The target is a toxin from Methylococcales, or possibly one domain of it: MPQYKFTGQAEGDLDAIVEYTLENWGQSQAAKYIDGLEALLENLTHAPSLGLNQDTVFKDLLSFPYAIHVVYYVETADGITVIRILHKRTDTKRHISVTQKMQ

Our starting binder is a nanobody of 118 residues: QVQLQESGGGLVQAGGSLRLSCAGSGRTSSILMVAWFRQAPGKEREFVSSIWLPGGVTVYRDSVKGRFTIARDNAANAVYLQMNSLKPEDTAVYYCAALDGSTARFYWGQGTQVTVSS

Structure prediction before any mutation:
């Protein structure tokens, strides 16, 4: 069954997003944002090629923009692995390394 | 359920402009994001632009930044993609997609052909 998984850093990214959206947008808007993010991840799991090629960061890395964030992921045999979820203004190369793909 | 209809495609000379529209019908109040994708023959579908509807945040792929503009047309219950300074490499079928927060699904239009002649 297709599924998405998170690296430890991606789990931390999600936690930070939940905290930020709750603090700054309130519970109703935060819930919509997180629900939408989960919906996006489920769709990427079934159609990983929808993402933008980010091979310049590292091989097989894909990205998909989600509002003020960008989801970075790789395709796996049974879905995707989310590498990071970074703010769209974040310097990707400084915050993603080849070793995260291997974890 | 949401239904999407693209329009505005066609044949245009390089350097020209087209305006695509993605009109929504049905239950559109829970749509969080609208995105445009394109697919050239023999290639995979690729992201072009998106708009996050609650806050109006827009994103563009690098190759179209500065030439394409995505915006919401509230009066028409639609999202449009203004495409200026078109190049032959922009030739593709353009699809709009909507992320529905209540159903957790992407809904896709059927696509509209854009052909840019050199």
């Amino acid at each position: 069954m297709p599924q998405y998984k998170f690296t430890g850093q991606a789990e931390g990214d999600l936690d930070a997003i939940v905290e930020y959206t709750l603090e700054n947008w309130g519970q109703s808007q935060a819930a919509k944002y997180i629900d939408g993010l989960e919906a996006l991840l489920e769709n990427l799991t079934h159609a990983p090629s929808l993402g933008l090629n980010q091979d310049t960061v590292f091989k097989d890395l894909l990205s998909f923009p989600y509002a003020i964030h960008v989801v970075y992921y790789v395709e796996t045999a049974d879905g995707i692995t989310v590498i990071r979820i970074l703010h769209k203004r974040t310097d990707t190369k400084r915050h993603i390394s080849v070793t995260q793909k291997m974890q | 359920q949401v239904q999407l209809q693209e329009s505005g495609g066609g044949l245009v000379q390089a350097g020209g402009s087209l305006r695509l529209s993605c009109a929504g019908s049905g239950r559109t109040s829970s749509i969080l994001m609208v995105a445009w994708f394109r697919q050239a023959p023999g290639k995979e579908r690729e992201f072009v632009s998106s708009i996050w509807l609650p806050g109006g945040v827009t994103v563009y792929r690098d190759s179209v930044k500065g030439r394409f503009t995505i915006a919401r047309d509230n009066a028409a219950n639609a999202v449009y993609l203004q495409m200026n300074s078109l190049k032959p490499e922009d030739t593709a079928v353009y699809y709009c997609a909507a992320l529905d927060g209540s159903t957790a699904r992407f809904y896709w239009g059927q696509g509209t052909q854009v052909t840019v002649s050199s």

Residues are numbered sequentially along each chain, not by an antibody scheme. Nobody has measured binding here, and every structure and outcome we discuss is a computed prediction.

The site combines a helical face of the toxin, including Tyr33, Gly36, Ala39, Leu40 and Asn43, with a strand carrying Phe64, Pro65 and Tyr66. The binder's CDR3 lies against the helix through Leu99, Ala104 and Phe106, while Trp52 of CDR2 reaches both helix and strand. Its framework contributes Phe37, Phe47 and Trp108, which cover a hydrophobic patch around the toxin's Leu50, Leu52 and Phe64. Each round mutates the best binder so far, which we call the current lead.

## Round 1

We begin with Val59 to Thr in CDR2, plus Leu99 to Ala and Arg105 to Trp in CDR3, and get a large predicted loss. In the lead, Val59 rests on the toxin's Pro65, Leu99 covers its Gly36 and Ala39, and Arg105 only grazes the helix. The variant cannot be placed reliably on the target. Shortening Leu99 may remove useful packing, but we cannot separate the three mutations.

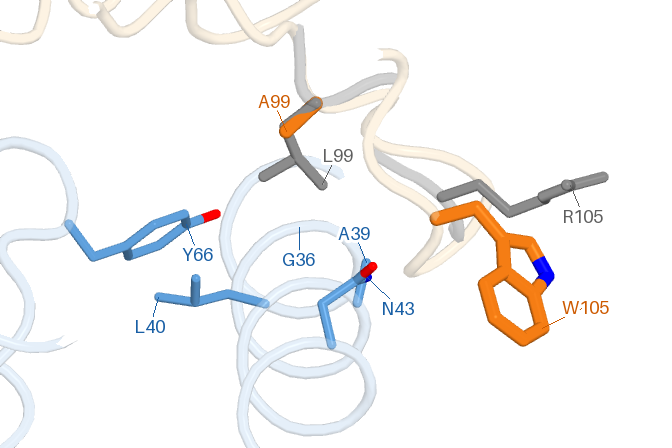
Leu99 to Ala and Arg105 to Trp are overlaid on the lead's pose near toxin Gly36, Ala39 and Asn43, with old side chains gray, new ones orange and target residues blue. Here and below, any dashes link polar atoms that lie close in one sampled model; the discussion ignores those that don't recur across predictions.

## Round 2

Leu32 to Asp in CDR1, Val59 to Thr and Phe106 to Ile together bring a large predicted loss. Leu32 lies at the fringe of the interface, whereas Phe106 sits against the toxin's Leu40 and Asn43. Two hydrophobic side chains become polar and a ring disappears, and with no dependable pose, any of these could be responsible.

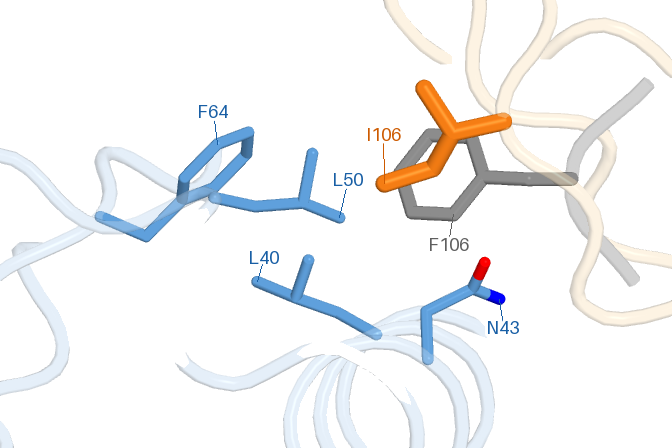
Phe106 to Ile is shown among toxin Leu40, Asn43, Leu50 and Phe64.

## Round 3

Gly101 to Lys, in CDR3, gives a predicted loss. The glycine just brushes the toxin's Asp35, so a lysine might seem to offer a salt bridge, yet no convincing complex emerges. Perhaps the loop needs glycine's flexibility or small size.

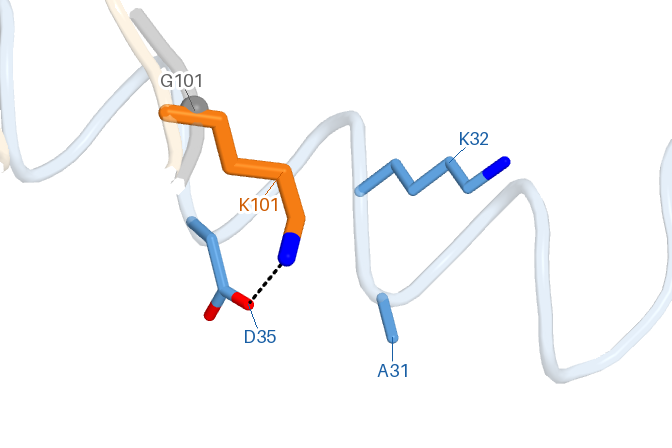
Gly101 to Lys appears beside toxin Ala31, Lys32 and Asp35.

## Round 4

With Phe106 to Lys alone, the predicted loss is large. The ring that lies against the toxin's Leu40 and Asn43 becomes a charged chain, and the binder's placement turns uncertain. A likely reason is the cost of burying a charge beside a leucine.

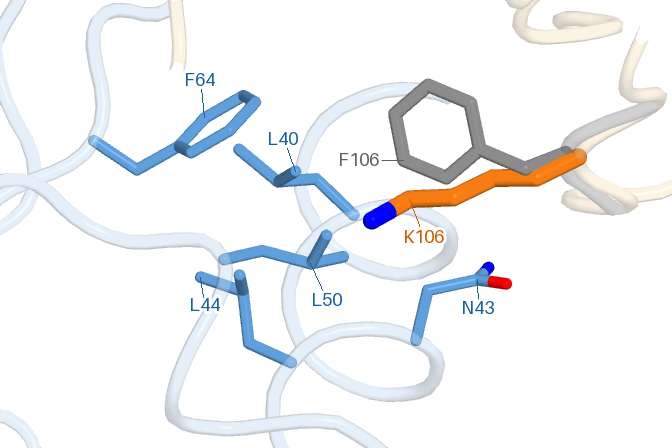
Phe106 to Lys is overlaid on the lead's pose near toxin Leu40, Asn43 and Phe64.

## Round 5

Next come Leu32 to Tyr, Leu99 to Phe and Gly101 to Asp, for a large predicted loss. All three positions lie along the toxin's helix in the lead. The rings might crowd it, or the new aspartate might repel the toxin's Asp35, but we have no trustworthy structure to decide.

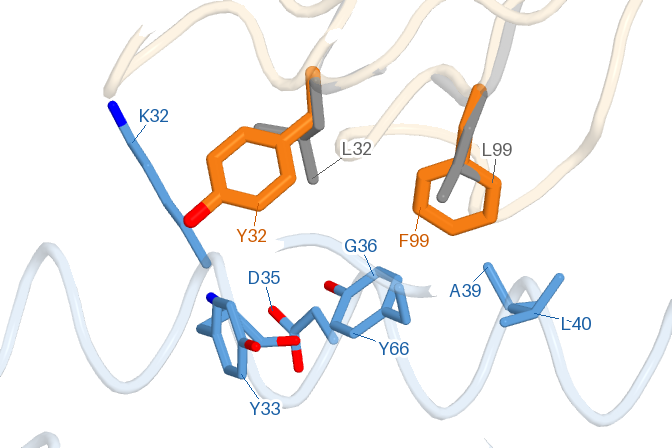
Leu99 to Phe and Leu32 to Tyr are overlaid on the lead's pose near toxin Lys32, Gly36, Ala39 and Leu40.

## Round 6

Changing Ser50 to Phe in CDR2 produces a large predicted loss. The serine makes only glancing contact with the toxin's Pro65, and the variant finds no clear binding position. Light contact need not mean spare room, and a ring may simply not fit here.

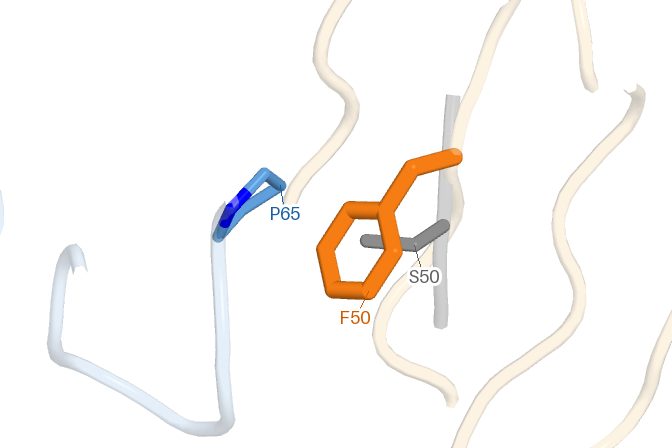
Ser50 to Phe is drawn next to toxin Pro65.

## Round 7

Phe106 to Tyr leads to a large predicted loss. Just one hydroxyl is added to the ring facing the toxin's Leu40 and Asn43, yet the complex is no longer modelled with confidence. That suggests a snug, nonpolar space with no room or partner for the hydroxyl.

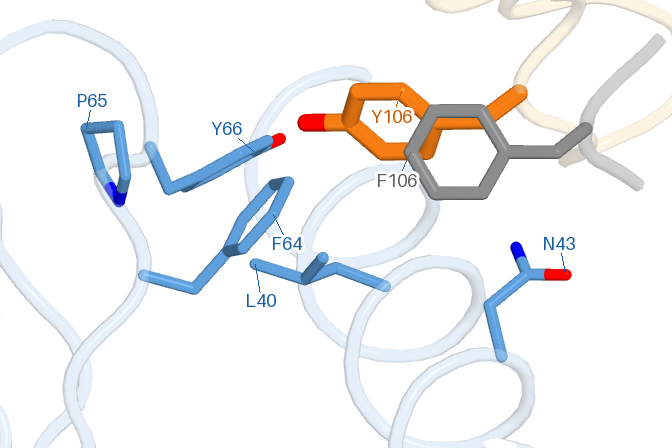
Phe106 to Tyr is shown with toxin Leu40, Asn43, Phe64 and Tyr66.

## Round 8

We combine Leu32 to Asn, Leu99 to Tyr and Phe106 to Ala, and see a large predicted loss. Two of the binder's contacts with the helix change at once, one growing and one shrinking to a methyl group. Poorer packing is plausible, though the pose is too uncertain to show it.

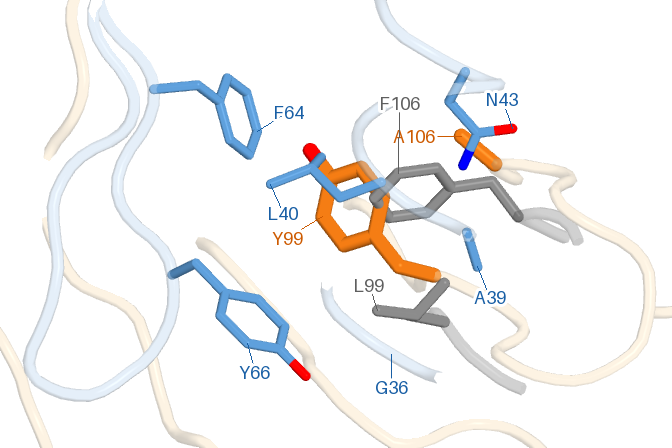
Leu99 to Tyr and Phe106 to Ala appear near toxin Gly36, Ala39, Leu40 and Asn43.

## Round 9

Ala104 to Arg, in CDR3, gives a large predicted gain. Alanine touches only the toxin's Ala39. Arginine keeps that contact, adds salt bridges to the toxin's Glu38 and Glu42, and comes with a backbone hydrogen bond to its Asn43. A long, positive side chain seems well matched to this acidic edge of the helix. This variant replaces the starting design as the current lead.

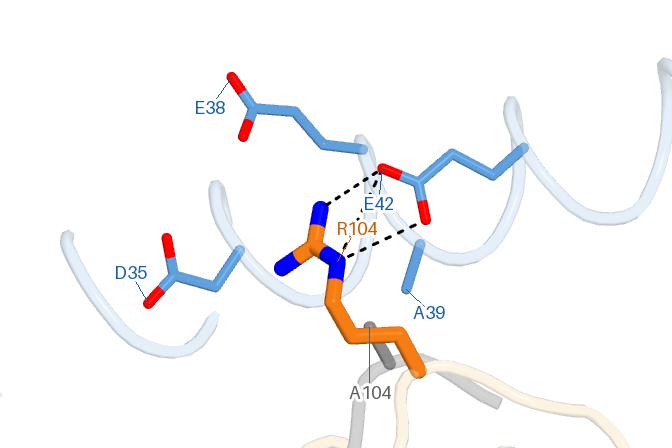
Ala104 to Arg is shown with toxin Asp35, Glu38, Ala39 and Glu42.

## Round 10

Leu32 to Trp, Trp52 to Asp and Arg104 to Gln add up to a large predicted loss. No reliable pose remains, but there are two chemical suspects. Glutamine cannot form arginine's salt bridges, and aspartate puts a charge where tryptophan lies against the toxin's Tyr33, Tyr66 and Ala67.

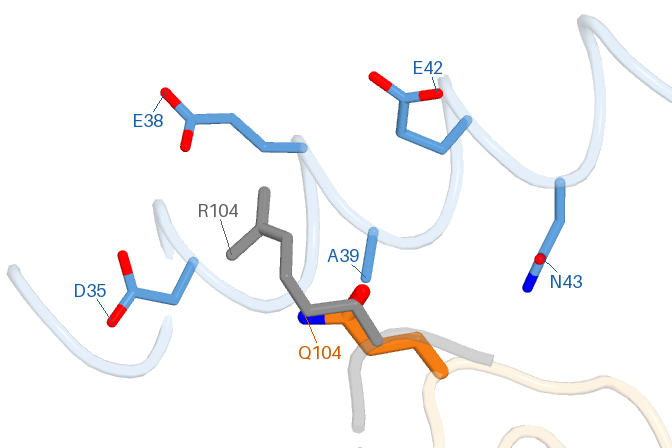
Arg104 to Gln is drawn beside toxin Asp35, Glu38, Glu42 and Asn43.

## Round 11

For Phe106 to Pro, we find a large predicted loss. In the current lead, Phe106 contacts the toxin's Leu40 and Asn43 and makes a backbone hydrogen bond to the latter. Proline lacks an amide hydrogen and constrains the backbone, so it could spoil both bond and packing, although the variant's placement is unresolved.

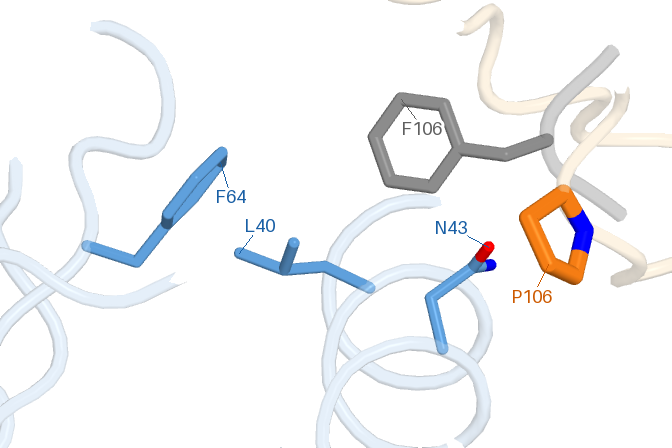
Phe106 to Pro appears with toxin Leu40, Asn43 and Phe64.

## Round 12

Val59 to Met leaves the prediction essentially unchanged. Methionine keeps valine's contact with the toxin's Pro65 and extends to its Ile68, His69, Val70 and Lys88. Elsewhere, contacts come and go, and the binder's Arg104 loses its bridge to toxin Glu38. These shifts may cancel, and we keep valine.

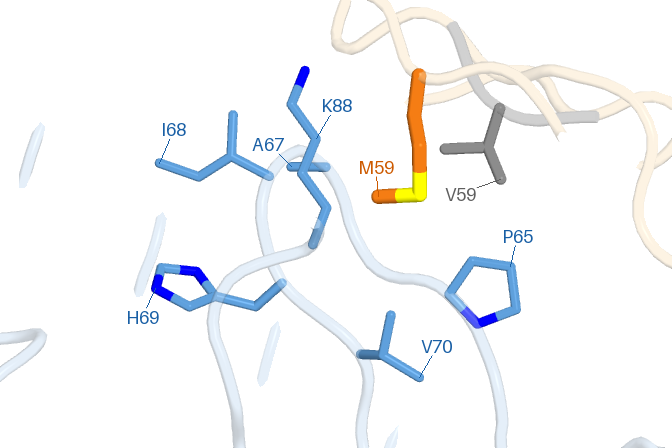
Val59 to Met is shown among toxin Pro65, Ile68, His69, Val70 and Lys88.

## Round 13

Changing Gly55 to Leu in CDR2 produces a predicted gain. Glycine has no consistent partner on the toxin, while leucine reaches its Trp25. Covering part of that aromatic ring probably extends the hydrophobic interface. Leu55 joins Arg104 in the current lead.

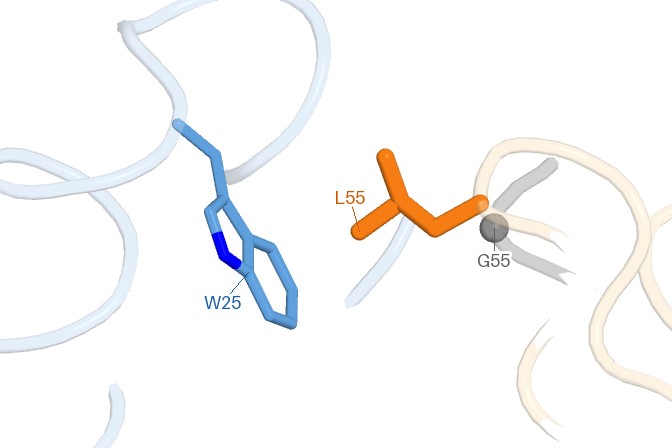
Gly55 to Leu is drawn next to toxin Trp25.

## Round 14

With Trp52 to Phe, predicted binding holds about level. The smaller ring gives up the toxin's Lys32 but still meets its Tyr33, Tyr66 and Ala67. One ring appears sufficient for this aromatic patch. The current lead stays as it is.

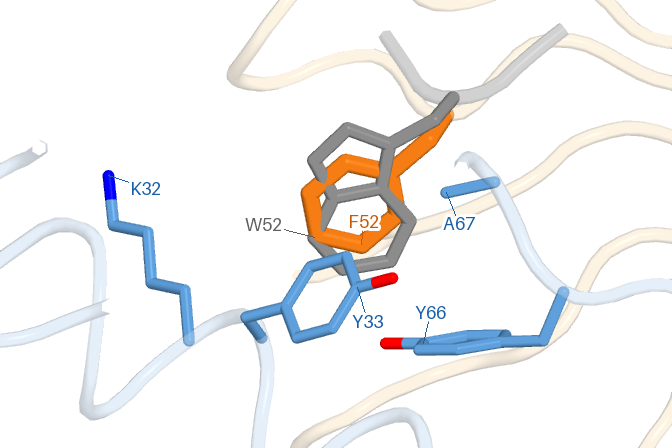
Trp52 to Phe appears among toxin Lys32, Tyr33, Tyr66 and Ala67.

## Round 15

Ser29 to Gly in CDR1, Leu55 to Gly and Leu99 to Phe make little predicted difference. Position 29 has no lasting target contact either way. Gly55 lets go of the toxin's Trp25, and Phe99 keeps its Ala39 and Leu40 but loses Gly36. Since undoing Leu55 should cost something, the other mutations may compensate, perhaps through new packing elsewhere, such as binder Met33 on toxin Phe64. The variant is set aside.

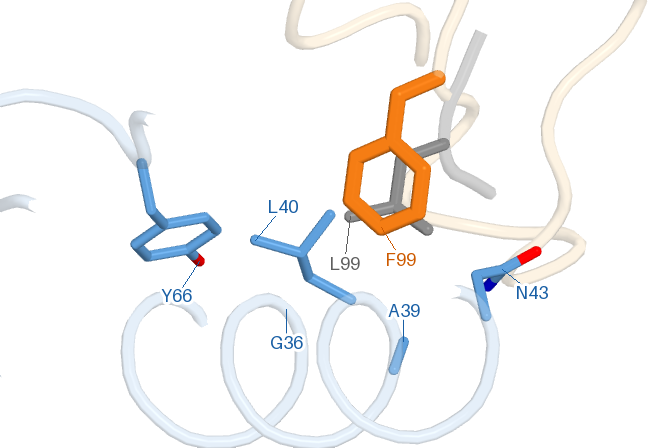
Leu99 to Phe is shown with toxin Gly36, Ala39 and Leu40.

## Round 16

Trp52 to Met results in a large predicted loss. Methionine still touches the toxin's Tyr66 and Ala67 but loses its Lys32 and Tyr33, although the binder's Leu55 picks up the latter. Recall that phenylalanine also loses the lysine contact, without penalty. We can infer that what matters is a ring spanning both tyrosines.

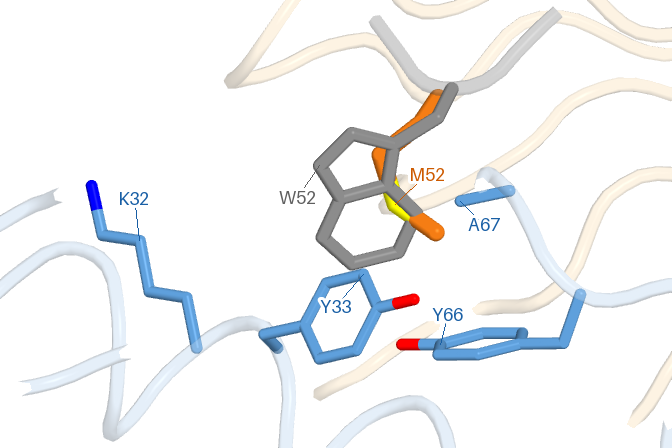
Trp52 to Met is drawn among toxin Lys32, Tyr33, Tyr66 and Ala67.

## Round 17

Now we take Leu55 to Phe, Val57 to Ser and Leu99 to Phe, and the predicted loss is large. Phe55 leaves the toxin's Trp25 and merely skims its Ile68. Ser57, also in CDR2, trades packing on toxin Ala67 and Ile68 for a hydrogen bond to Lys88. Along the toxin's helix, Gly36 loses touch with binder position 99, and Glu38 loses its bridge to Arg104. Because Phe99 is tolerated in round 15, suspicion falls on the CDR2 mutations, though neither is isolated.

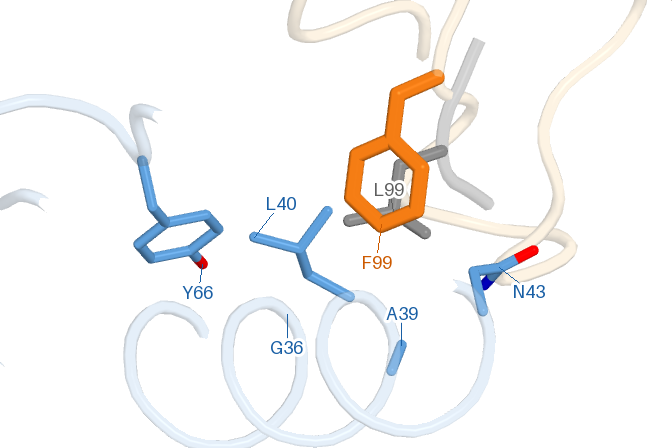
Leu99 to Phe appears near toxin Gly36, Ala39, Leu40 and Tyr66.

## Round 18

Leu55 to Gly, Leu99 to Ser and Phe106 to Asp together bring a large predicted loss. The binder sheds three hydrophobic side chains that cover the toxin's Trp25 and the helix around its Leu40, and no credible complex is found. Lost packing and a buried charge could both contribute.

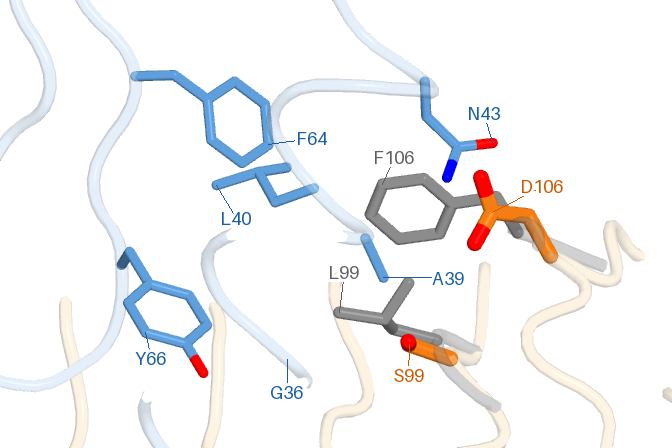
Phe106 to Asp and Leu99 to Ser are overlaid on the lead's pose near toxin Gly36, Ala39, Leu40 and Asn43.

## Round 19

We combine Ser29 to Gly, Trp52 to Phe and Phe106 to Leu, and see a predicted gain. Position 29 still has no regular partner, and Phe52 holds the toxin's Tyr33, Tyr66 and Ala67. Leu106 preserves both the packing and the backbone hydrogen bond with toxin Asn43, while exchanging its Leu40 for Phe64. The framework gains contacts, including Phe37 on toxin Leu52 and Pro65, as the binder's Val57 and Val59 lose some. Leucine may let the binder settle differently, but no single mutation can take the credit. All three are kept.

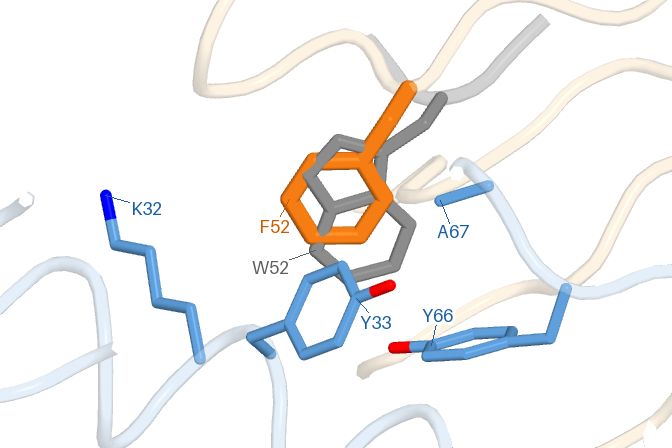
Trp52 to Phe is shown with toxin Lys32, Tyr33, Tyr66 and Ala67.

## What the target asks of a binder

That variant is our best overall, a large predicted gain over the start, with a confidently modelled interface. It carries Ser29 to Gly, Trp52 to Phe, Gly55 to Leu, Ala104 to Arg and Phe106 to Leu.

Here is its sequence: QVQLQESGGGLVQAGGSLRLSCAGSGRTGSILMVAWFRQAPGKEREFVSSIFLPLGVTVYRDSVKGRFTIARDNAANAVYLQMNSLKPEDTAVYYCAALDGSTRRLYWGQGTQVTVSS

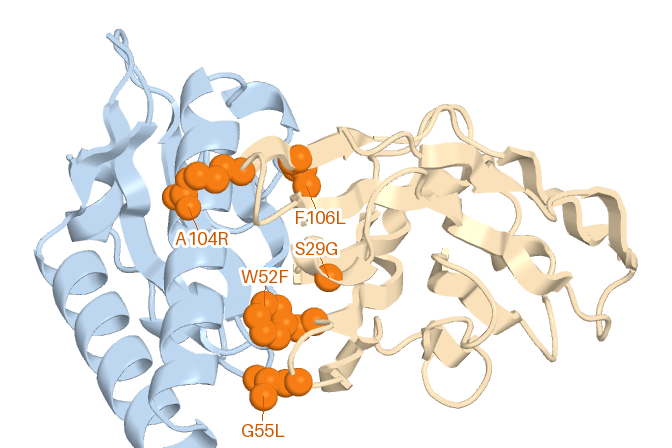
The whole complex shows the toxin in pale blue and the binder in pale orange, with side chains that differ from the start as orange spheres.

In CDR3, the predictions favor arginine at 104, facing the acidic edge of the toxin's helix, where it ends up bridging Asp35 and Glu42. Beside it they favor nonpolar side chains: leucine at 99, over toxin Gly36, Ala39 and Leu40, and leucine or phenylalanine at 106, with the backbone free to bond to toxin Asn43. In CDR2, they favor an aromatic ring at 52 against toxin Tyr33 and Tyr66, and leucine at 55 against toxin Trp25. The framework's Phe37, Phe47 and Trp108 cover the neighboring hydrophobic patch, though no round tests them.

The predictions argue against lysine, tyrosine or proline at binder position 106, methionine at 52, phenylalanine at 50 and lysine at 101. As methionine at 59 shows, extra contacts alone need not help. What the predictions favor is a closely fitted hydrophobic center with a complementary charge at its rim.